Q: What chemical problem does this site on nucleoside triphosphate pyrophosphohydrolase pose for a binder?

A: It mixes exposed hydrophobic side chains with charges of both signs. One helix offers leucine among lysines, a loop exposes backbone groups, and the next helix carries histidines and acids. A binder has to cover the greasy parts while satisfying the polar groups it buries.

Q: The target sequence is: MTTEHKLMCSKILQHYGKGPQLHKLVEECCELGQAAMKFDYKQTSTNAENLFEELADVKIMIEQISSAIDGLSHEHINEIIDYKLKRQLERIKNERNII

The starting binder, a 93-residue minibinder, is: MSKKEREKKVYKANAEAMKKLADEILRLVKEGKTDAKTALLVYLQGAKDYYAKGHKALYGKVPPFSELSKDPKYPPEFQKEIKKFKERLRKLQ

Computed backbone of the complex, before any changes:
């Protein structure tokens, strides 16, 4: 997300409020799930483009919600991401040691 | 190096990043791509993000929820940059 995108997200969040935008996040996640299933079933250029549209919608909602909670920052999410990724790489390393 | 000297170096580096963020946001205000209220909210979110990043660098973890959910006691380097941004923003309006 660019600074310009963050400014647009903030304007939208100010208008609707975090309650409605949480509901919008759920709606966009459902639409992303549908698009992902369609693309997996039939990998056409149209289905790939629709998948990317729904991915973008969810990224927009993630930015709005991750900025909507005063006690949390983007670095709180980054800390969780870092932990989860390191954990997954450790799992993969352990799978390689099973031989 | 002392604990206070290390803290000062980290916060100085993050204050420089806030300065760059301020310049970018104020340019977008001047270009008519955003308004003053939105500019302030996004700048303050950025300040919170840089503070949390510095806190993690210094103490190994992000600040607790309770510290950020109330009036956060930002270090002097952050307070100076926030005050300067608010003044520059007012002068554009």
């Amino acid at each position: 997300m660019t600074t310009e995108h963050k400014l647009m997200c903030s304007k939208i969040l100010q208008h609707y409020g975090k309650g409605p935008q949480l509901h919008k996040l759920v709606e966009e996640c459902c639409e992303l799930g549908q698009a992902a299933m369609k693309f997996d079933y039939k990998q056409t250029s149209t289905n790939a483009e629709n998948l990317f549209e729904e991915l973008a919608d969810v990224k927009i909602m993630i930015e709005q919600i991750s900025s909507a909670i005063d006690g949390l920052s983007h670095e709180h999410i980054n800390e969780i991401i870092d932990y989860k990724l390191k954990r997954q790489l450790e799992r993969i390393k352990n799978e390689r040691n099973i031989i | 190096m002392s604990k206070k000297e290390r803290e000062k170096k980290v916060y100085k580096a993050n204050a420089e990043a806030m300065k760059k963020l301020a310049d970018e946001i104020l340019r977008l205000v001047k270009e008519g791509k955003t308004d003053a209220k939105t500019a302030l909210l996004v700048y303050l979110q950025g300040a919170k993000d840089y503070y949390a990043k510095g806190h993690k660098a210094l103490y190994g973890k992000v600040p607790p929820f309770s510290e950020l959910s109330k009036d956060p006691k930002y270090p002097p380097e952050f307070q100076k940059e926030i005050k300067k941004f608010k003044e520059r923003l007012r002068k554009l309006q």

What are the answers based on?

A: Every structure and outcome here is computed, and none has experimental confirmation. Each design is compared with the reference, the best design up to that point. Substitutions are always in the binder.

Q: Is complex formation favoured or disfavoured by L21R?

A: Disfavoured, in the prediction. Leu21, in the binder's first helix, only grazes target Thr3. Arginine hydrogen-bonds to Thr3 but brings a positive charge near target Lys6, and binder Lys37 loses contact with target Gln14. Repulsion plausibly outweighs the new bond.

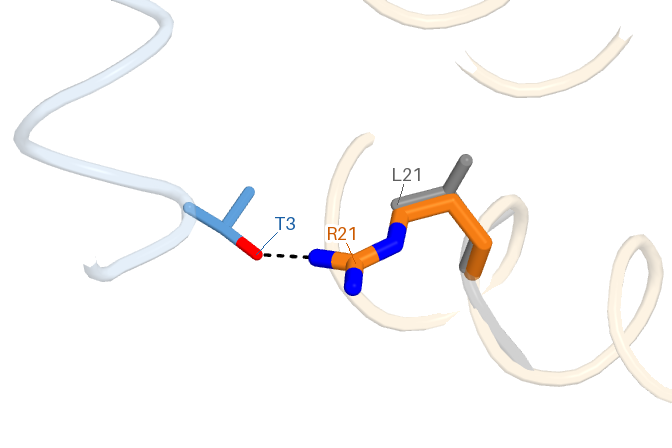
L21R near target Thr3, with the old side chain gray, the new one orange and target residues blue. Each close-up shows one of several predicted models, with close polar atoms joined by dashes; only those that persist from model to model count as bonds in the text.

Q: What would you anticipate for predicted binding from K53R?

A: Essentially no change. Lys53, in the binder's second helix, rests against target Glu75. Arginine keeps that contact and adds a salt bridge, which may gain little because water competes for both charges.

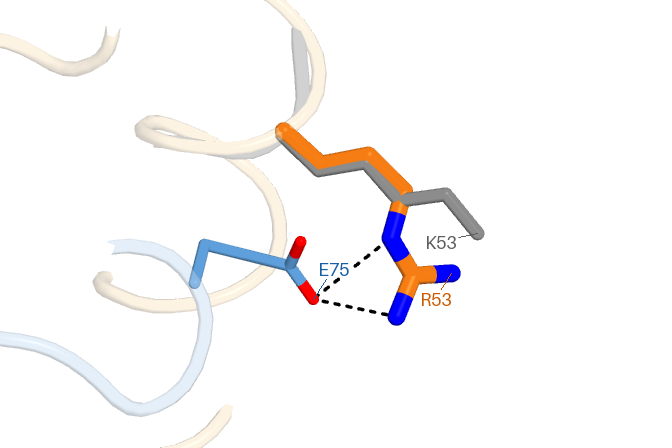
K53R beside target Glu75.

Q: Would F65A be expected to raise or lower binding?

A: Neither, most likely. Phe65, in a binder loop, lies against target Gly71 and Leu72, while alanine reaches only Gly71. Binder Lys48 trades hydrogen bonds to the backbone of target Ile69 and Asp70 for packing on Leu72. Binder Pro63 settles against target His76, and the backbone of binder Lys70 bonds to Asp70. These gains and losses seem to cancel.

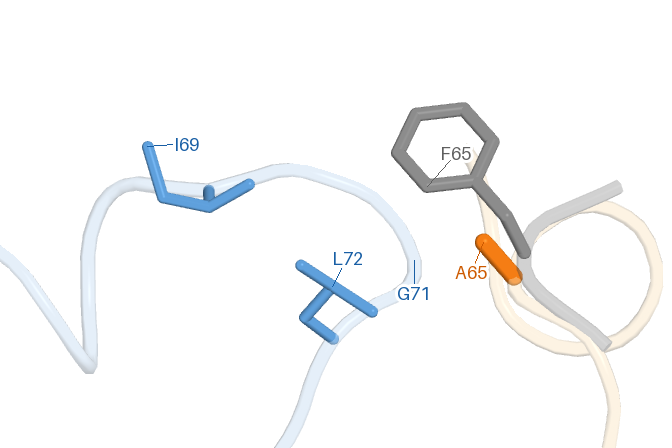
F65A with target Ile69, Gly71 and Leu72.

Q: How do E24Q, T38V and V42I rate together?

A: Very harmful, most likely, as the model finds no reliable arrangement for the complex. In the reference, binder Glu24 hydrogen-bonds to target Thr3. In the second helix, Thr38 bonds to target Gln14 and touches Leu7, while Val42 sits against target Lys6 and Leu7. Valine lacks threonine's hydroxyl and isoleucine may crowd the interface, but no single substitution can be blamed.

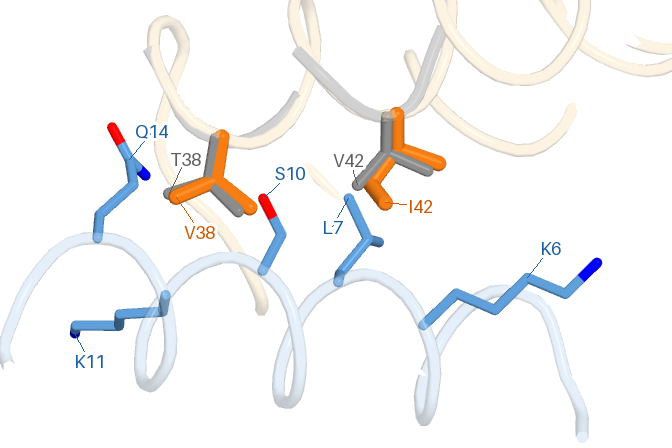
T38V and V42I with target Lys6, Leu7, Ser10, Lys11 and Gln14.

Q: Does P63H favour or disfavour the complex?

A: It is predicted to disfavour it. Histidine keeps the backbone hydrogen bond from this binder loop position to target His76. However, binder Lys48 loses its bond to target Ile69, and binder Lys56 its salt bridge with target Glu79. Proline's rigidity may help position the surrounding interface.

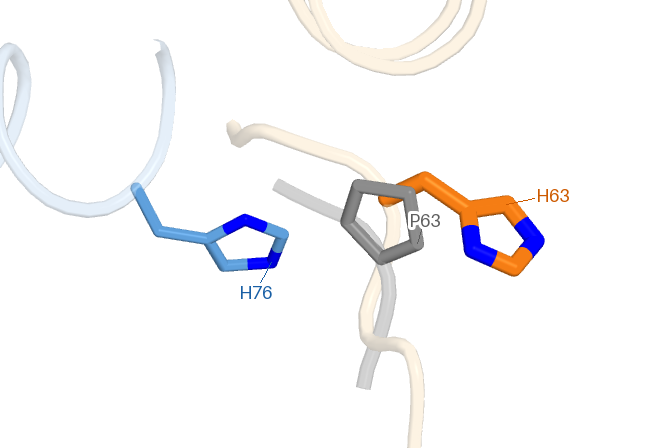
P63H beside target His76.

Q: What outcome would you expect from combining I25V, D49L and L68F?

A: A large predicted decline, with no dependable binding pose. In the reference, binder Ile25 skims target Thr3, binder Leu68 touches target Gly71, and Asp49 in the second helix hydrogen-bonds to both the side chain and backbone of target His74. Leucine cannot replace those bonds, making D49L a suspect, though its effect is not isolated.

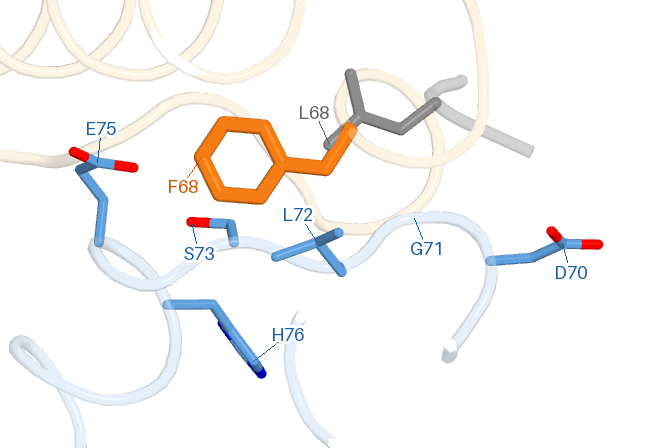
L68F with the target stretch from Asp70 to His76.

Q: Relative to the reference, is F65M predicted to raise or lower binding?

A: Raise it, most likely. Methionine touches target Gly71 and Leu72, as phenylalanine does. Binder Lys48, Pro63 and Lys70 rearrange as they do with alanine, and binder Gln45 leaves target Ser67. A flexible hydrophobic chain may permit that rearrangement while keeping the Leu72 contact that alanine gives up. The F65M design becomes the reference.

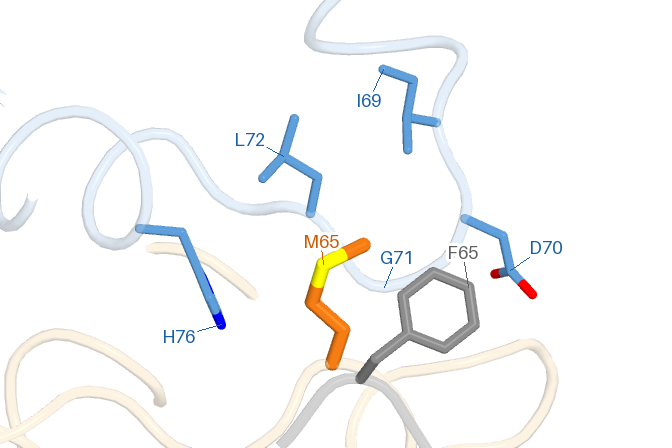
F65M with target Ile69, Asp70, Gly71, Leu72 and His76.

Q: How would you rate V62I?

A: Harmful, according to the prediction. Val62, in the binder loop, nestles against target Glu75, His76 and Glu79, and its backbone hydrogen-bonds to Glu79. Isoleucine keeps the packing but loses the bond, and binder Pro63 stops resting on His76. The extra bulk probably nudges the loop away.

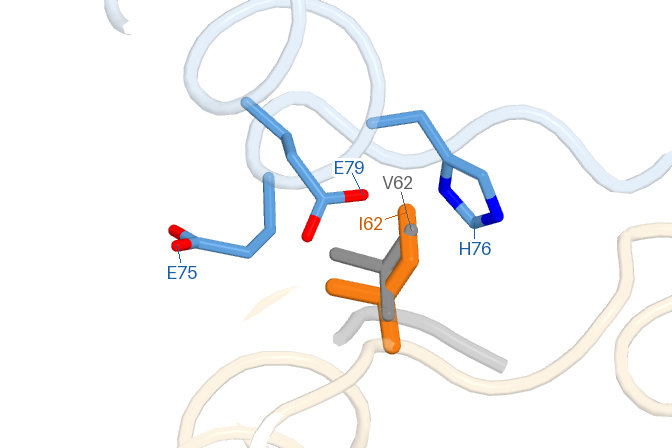
V62I with target Glu75, His76 and Glu79.

Q: Is complex formation favoured by Q45H, K56R and V62L together?

A: It is disfavoured in the model. In the binder's second helix, His45 bonds to the backbone of target Ser67, whereas Gln45 bonds to that of Leu72. Arg56 forms salt bridges with target Glu75, Glu79 and Asp82, where the reference's lysine only brushes Glu79. Leu62 loses the backbone bond to Glu79, and binder Pro63 loses its hold on target His76. This resembles V62I, so bulk at 62 may contribute.

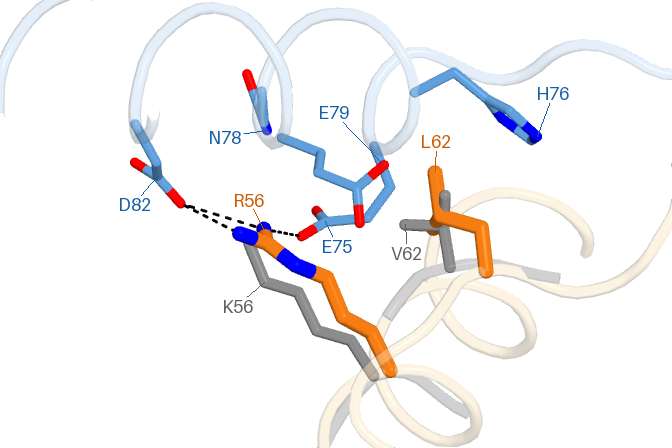
V62L and K56R with target Glu75, His76, Asn78, Glu79 and Asp82.

Q: What would you anticipate from L68I?

A: A decline in predicted binding. Both side chains touch target Gly71 from the binder loop, and binder Gln45 even regains contact with target Ser67. The contacts do not explain this result.

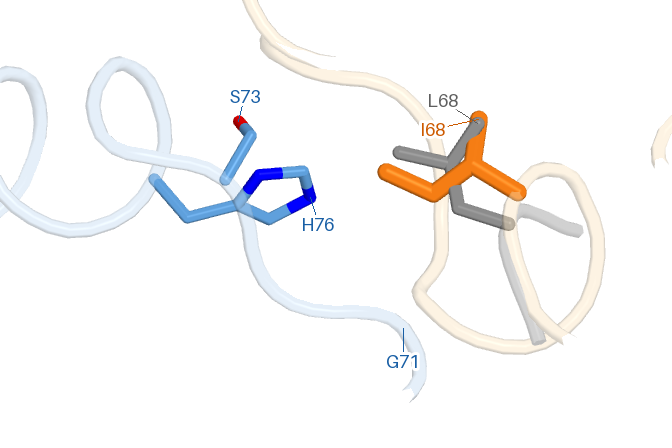
L68I with target Gly71, Ser73 and His76.

Q: Would K56R alone be expected to raise or lower binding?

A: Raise it, most likely. Where lysine hardly reaches target Glu79, arginine lies against Glu75 and Glu79 and forms salt bridges with both and with Asp82. Binder Gln45 also returns to target Ser67. Arginine's broad guanidinium group seems well suited to clustered acids, which suggests that Q45H, V62L or both cause the earlier combination's decline. K56R joins F65M in the reference.

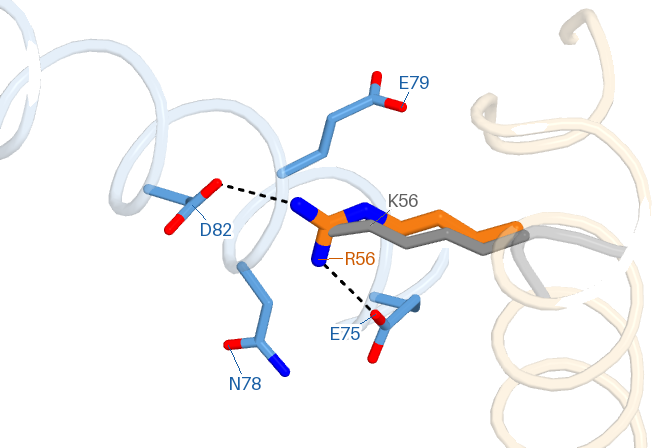
K56R with target Glu75, Asn78, Glu79 and Asp82.

Q: How does V62T rate?

A: Neutral, most likely. Threonine is about valine's size, keeps its packing and backbone bond, and adds a side-chain hydrogen bond to target Glu79. Binder Gln45 swaps contacts with target Ser67 and His74 for a bond to the Leu72 backbone. The new bonds may merely offset that lost packing and the cost of stripping water from a hydroxyl. The reference keeps valine.

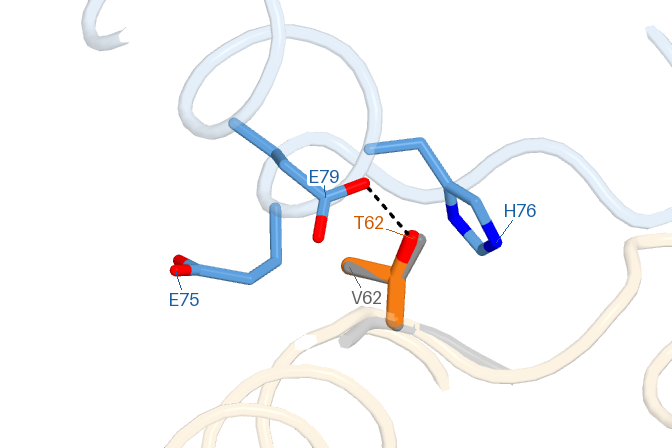
V62T with target Glu75, His76 and Glu79.

Q: Is the complex favoured or disfavoured by K33L?

A: Disfavoured, as modelled. Lys33, in the loop between the binder's first two helices, forms a salt bridge with target Glu4. Leucine makes no lasting contact with the target, so the likely cost is a charge pair lost without replacement.

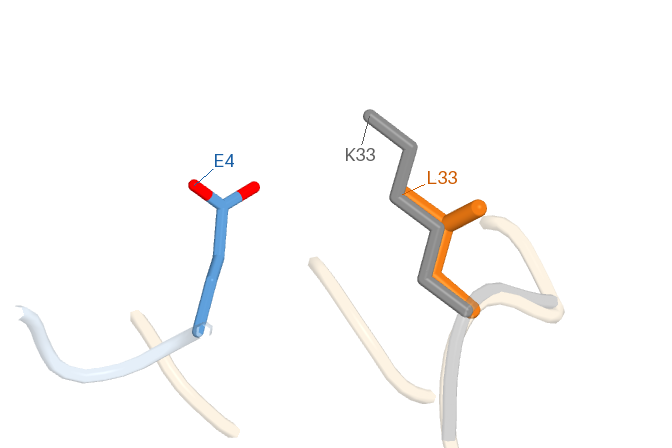
K33L near target Glu4.

Q: What would you expect from S69A?

A: Essentially no change in predicted binding. Serine and alanine at this binder loop position both only skim target Asp70 and Gly71, so the hydroxyl appears to contribute little.

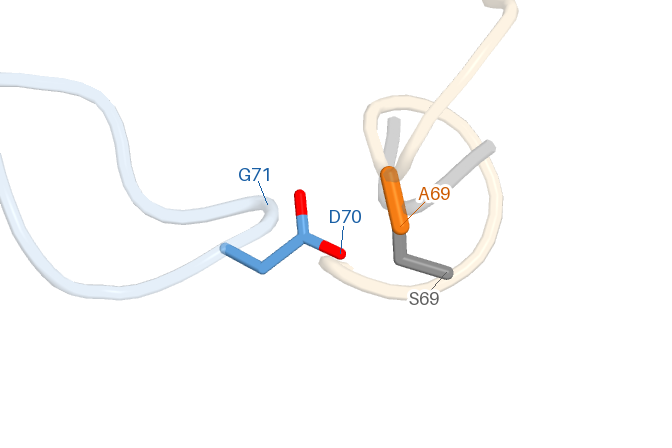
S69A near target Asp70 and Gly71.

Q: Would K33Y, D35N and A52Q together be expected to raise or lower binding?

A: They are predicted to lower it sharply, leaving the binder without a trustworthy placement. The design removes the charges that pair binder Lys33 with target Glu4 and binder Asp35 with target Lys11. It also enlarges binder Ala52, which sits against target Glu75. Lost attraction and crowding are both possible causes.

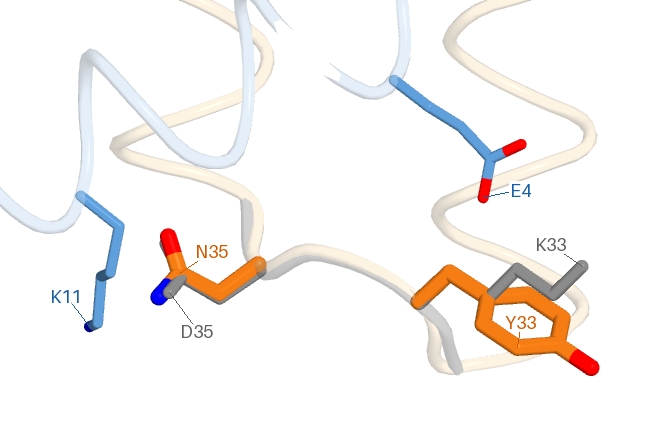
K33Y and D35N laid onto the reference's pose, with target Glu4 and Lys11.

Q: How would you rate L28F, V62T and K70G together?

A: Beneficial, most likely. Phe28, in the binder's first helix, covers target Glu4 and Leu7 as leucine does, but with a broader face. Thr62 again adds a hydrogen bond to target Glu79. Binder Lys70 has no stable contact in this reference, whereas glycine bonds through its backbone to target Asp70, perhaps helped by its flexibility. Binder Met65 gains target His76, while the Lys33 salt bridge and Gln45's contact with target Ser67 are lost.

V62T alone is predicted to be neutral, so the gain presumably needs at least one of the other substitutions. All three enter the reference.

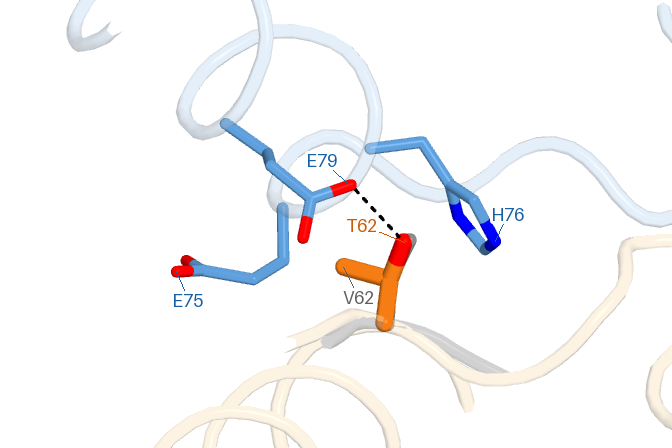
V62T with target Glu75, His76 and Glu79.

Q: Does S69A favour or disfavour complex formation in this reference?

A: Neither; predicted formation is unaffected. Binder Ser69 still only grazes target Asp70 and Gly71. Alanine now rests against Asp70, but that small contact seems to add little.

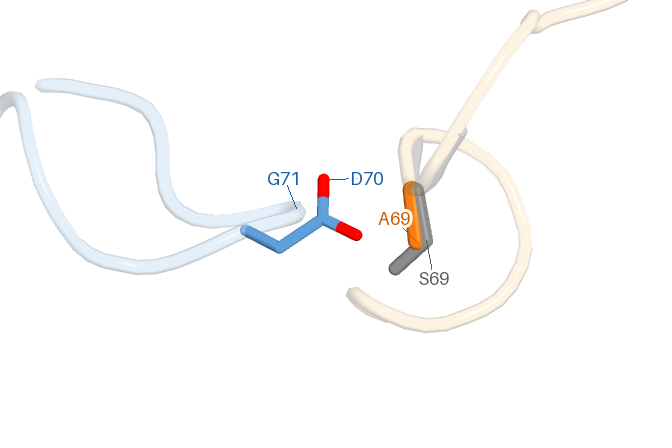
S69A beside target Asp70 and Gly71.

Q: What outcome would you anticipate from L41I?

A: Essentially no change, by prediction. Either side chain leans on target Gln14 from the binder's second helix, and binder Met65 loses its contact with target His76. Position 41 appears to tolerate both shapes.

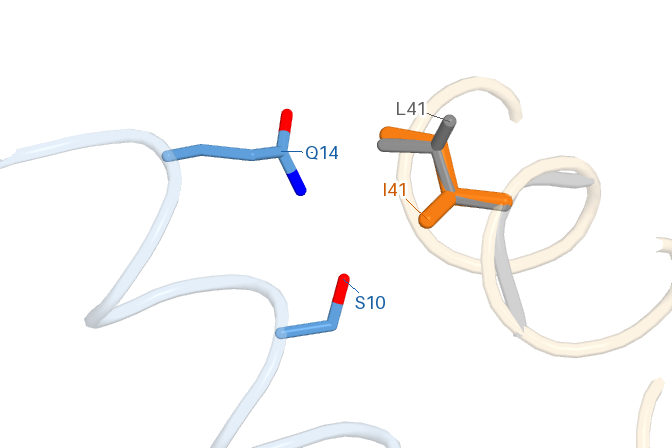
L41I with target Ser10 and Gln14.

Q: Relative to the reference, is K3L predicted to raise or lower binding?

A: Neither; it is expected to leave binding unchanged. Near the start of the binder's first helix, neither lysine nor leucine makes sustained contact with the target.

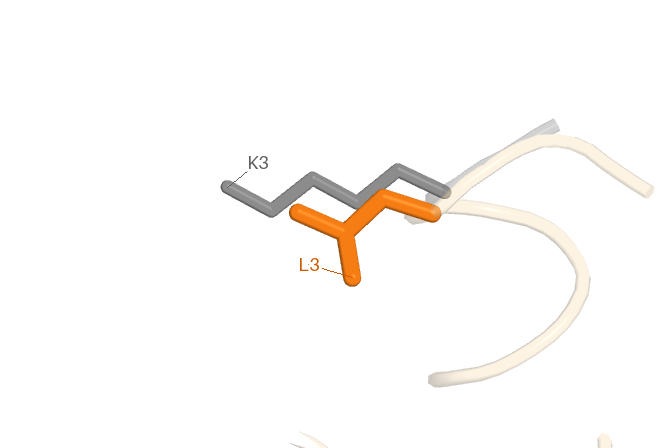
K3L, with no target residue close enough to be drawn.

Q: Which design is best overall?

A: The one carrying L28F, K56R, V62T, F65M and K70G. Its interface is modelled with confidence, and its predicted binding is far better than the starting binder's.

Its sequence is: MSKKEREKKVYKANAEAMKKLADEILRFVKEGKTDAKTALLVYLQGAKDYYAKGHRALYGKTPPMSELSGDPKYPPEFQKEIKKFKERLRKLQ

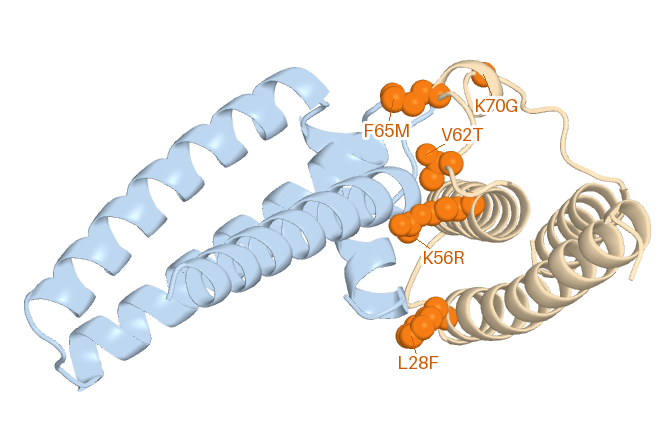
The whole final complex, with the target pale blue, the binder pale orange and side chains that differ from the start as orange spheres.

Q: What does this target want from a binder?

A: The predictions favour arginine at binder position 56, facing target Glu75, Glu79 and Asp82, and flexible, hydrophobic methionine at 65, against target Gly71 and Leu72. In the same binder loop, they favour compact valine or threonine at 62, proline at 63 and leucine at 68. Gly70 and Phe28 belong to the best design, though their separate contributions are unknown.

Binder Phe28, Thr38 and Val42 cover target Leu7. Polar anchors join binder Glu24 to target Thr3, Asp35 to Lys11, Thr38 to Gln14, and Asp49 to His74. These anchors seem worth keeping, although they are only altered in combinations. Lysine is preferred to leucine at binder position 33, even though the best design does without its salt bridge.

The predictions argue against positive charge at binder position 21, near target Lys6, against extra bulk at 62, and against combinations that strip out polar anchors. An added hydrogen bond or salt bridge is not enough by itself: the predicted gains seem to come when a side chain suits its partners and lets the neighbouring loop stay seated.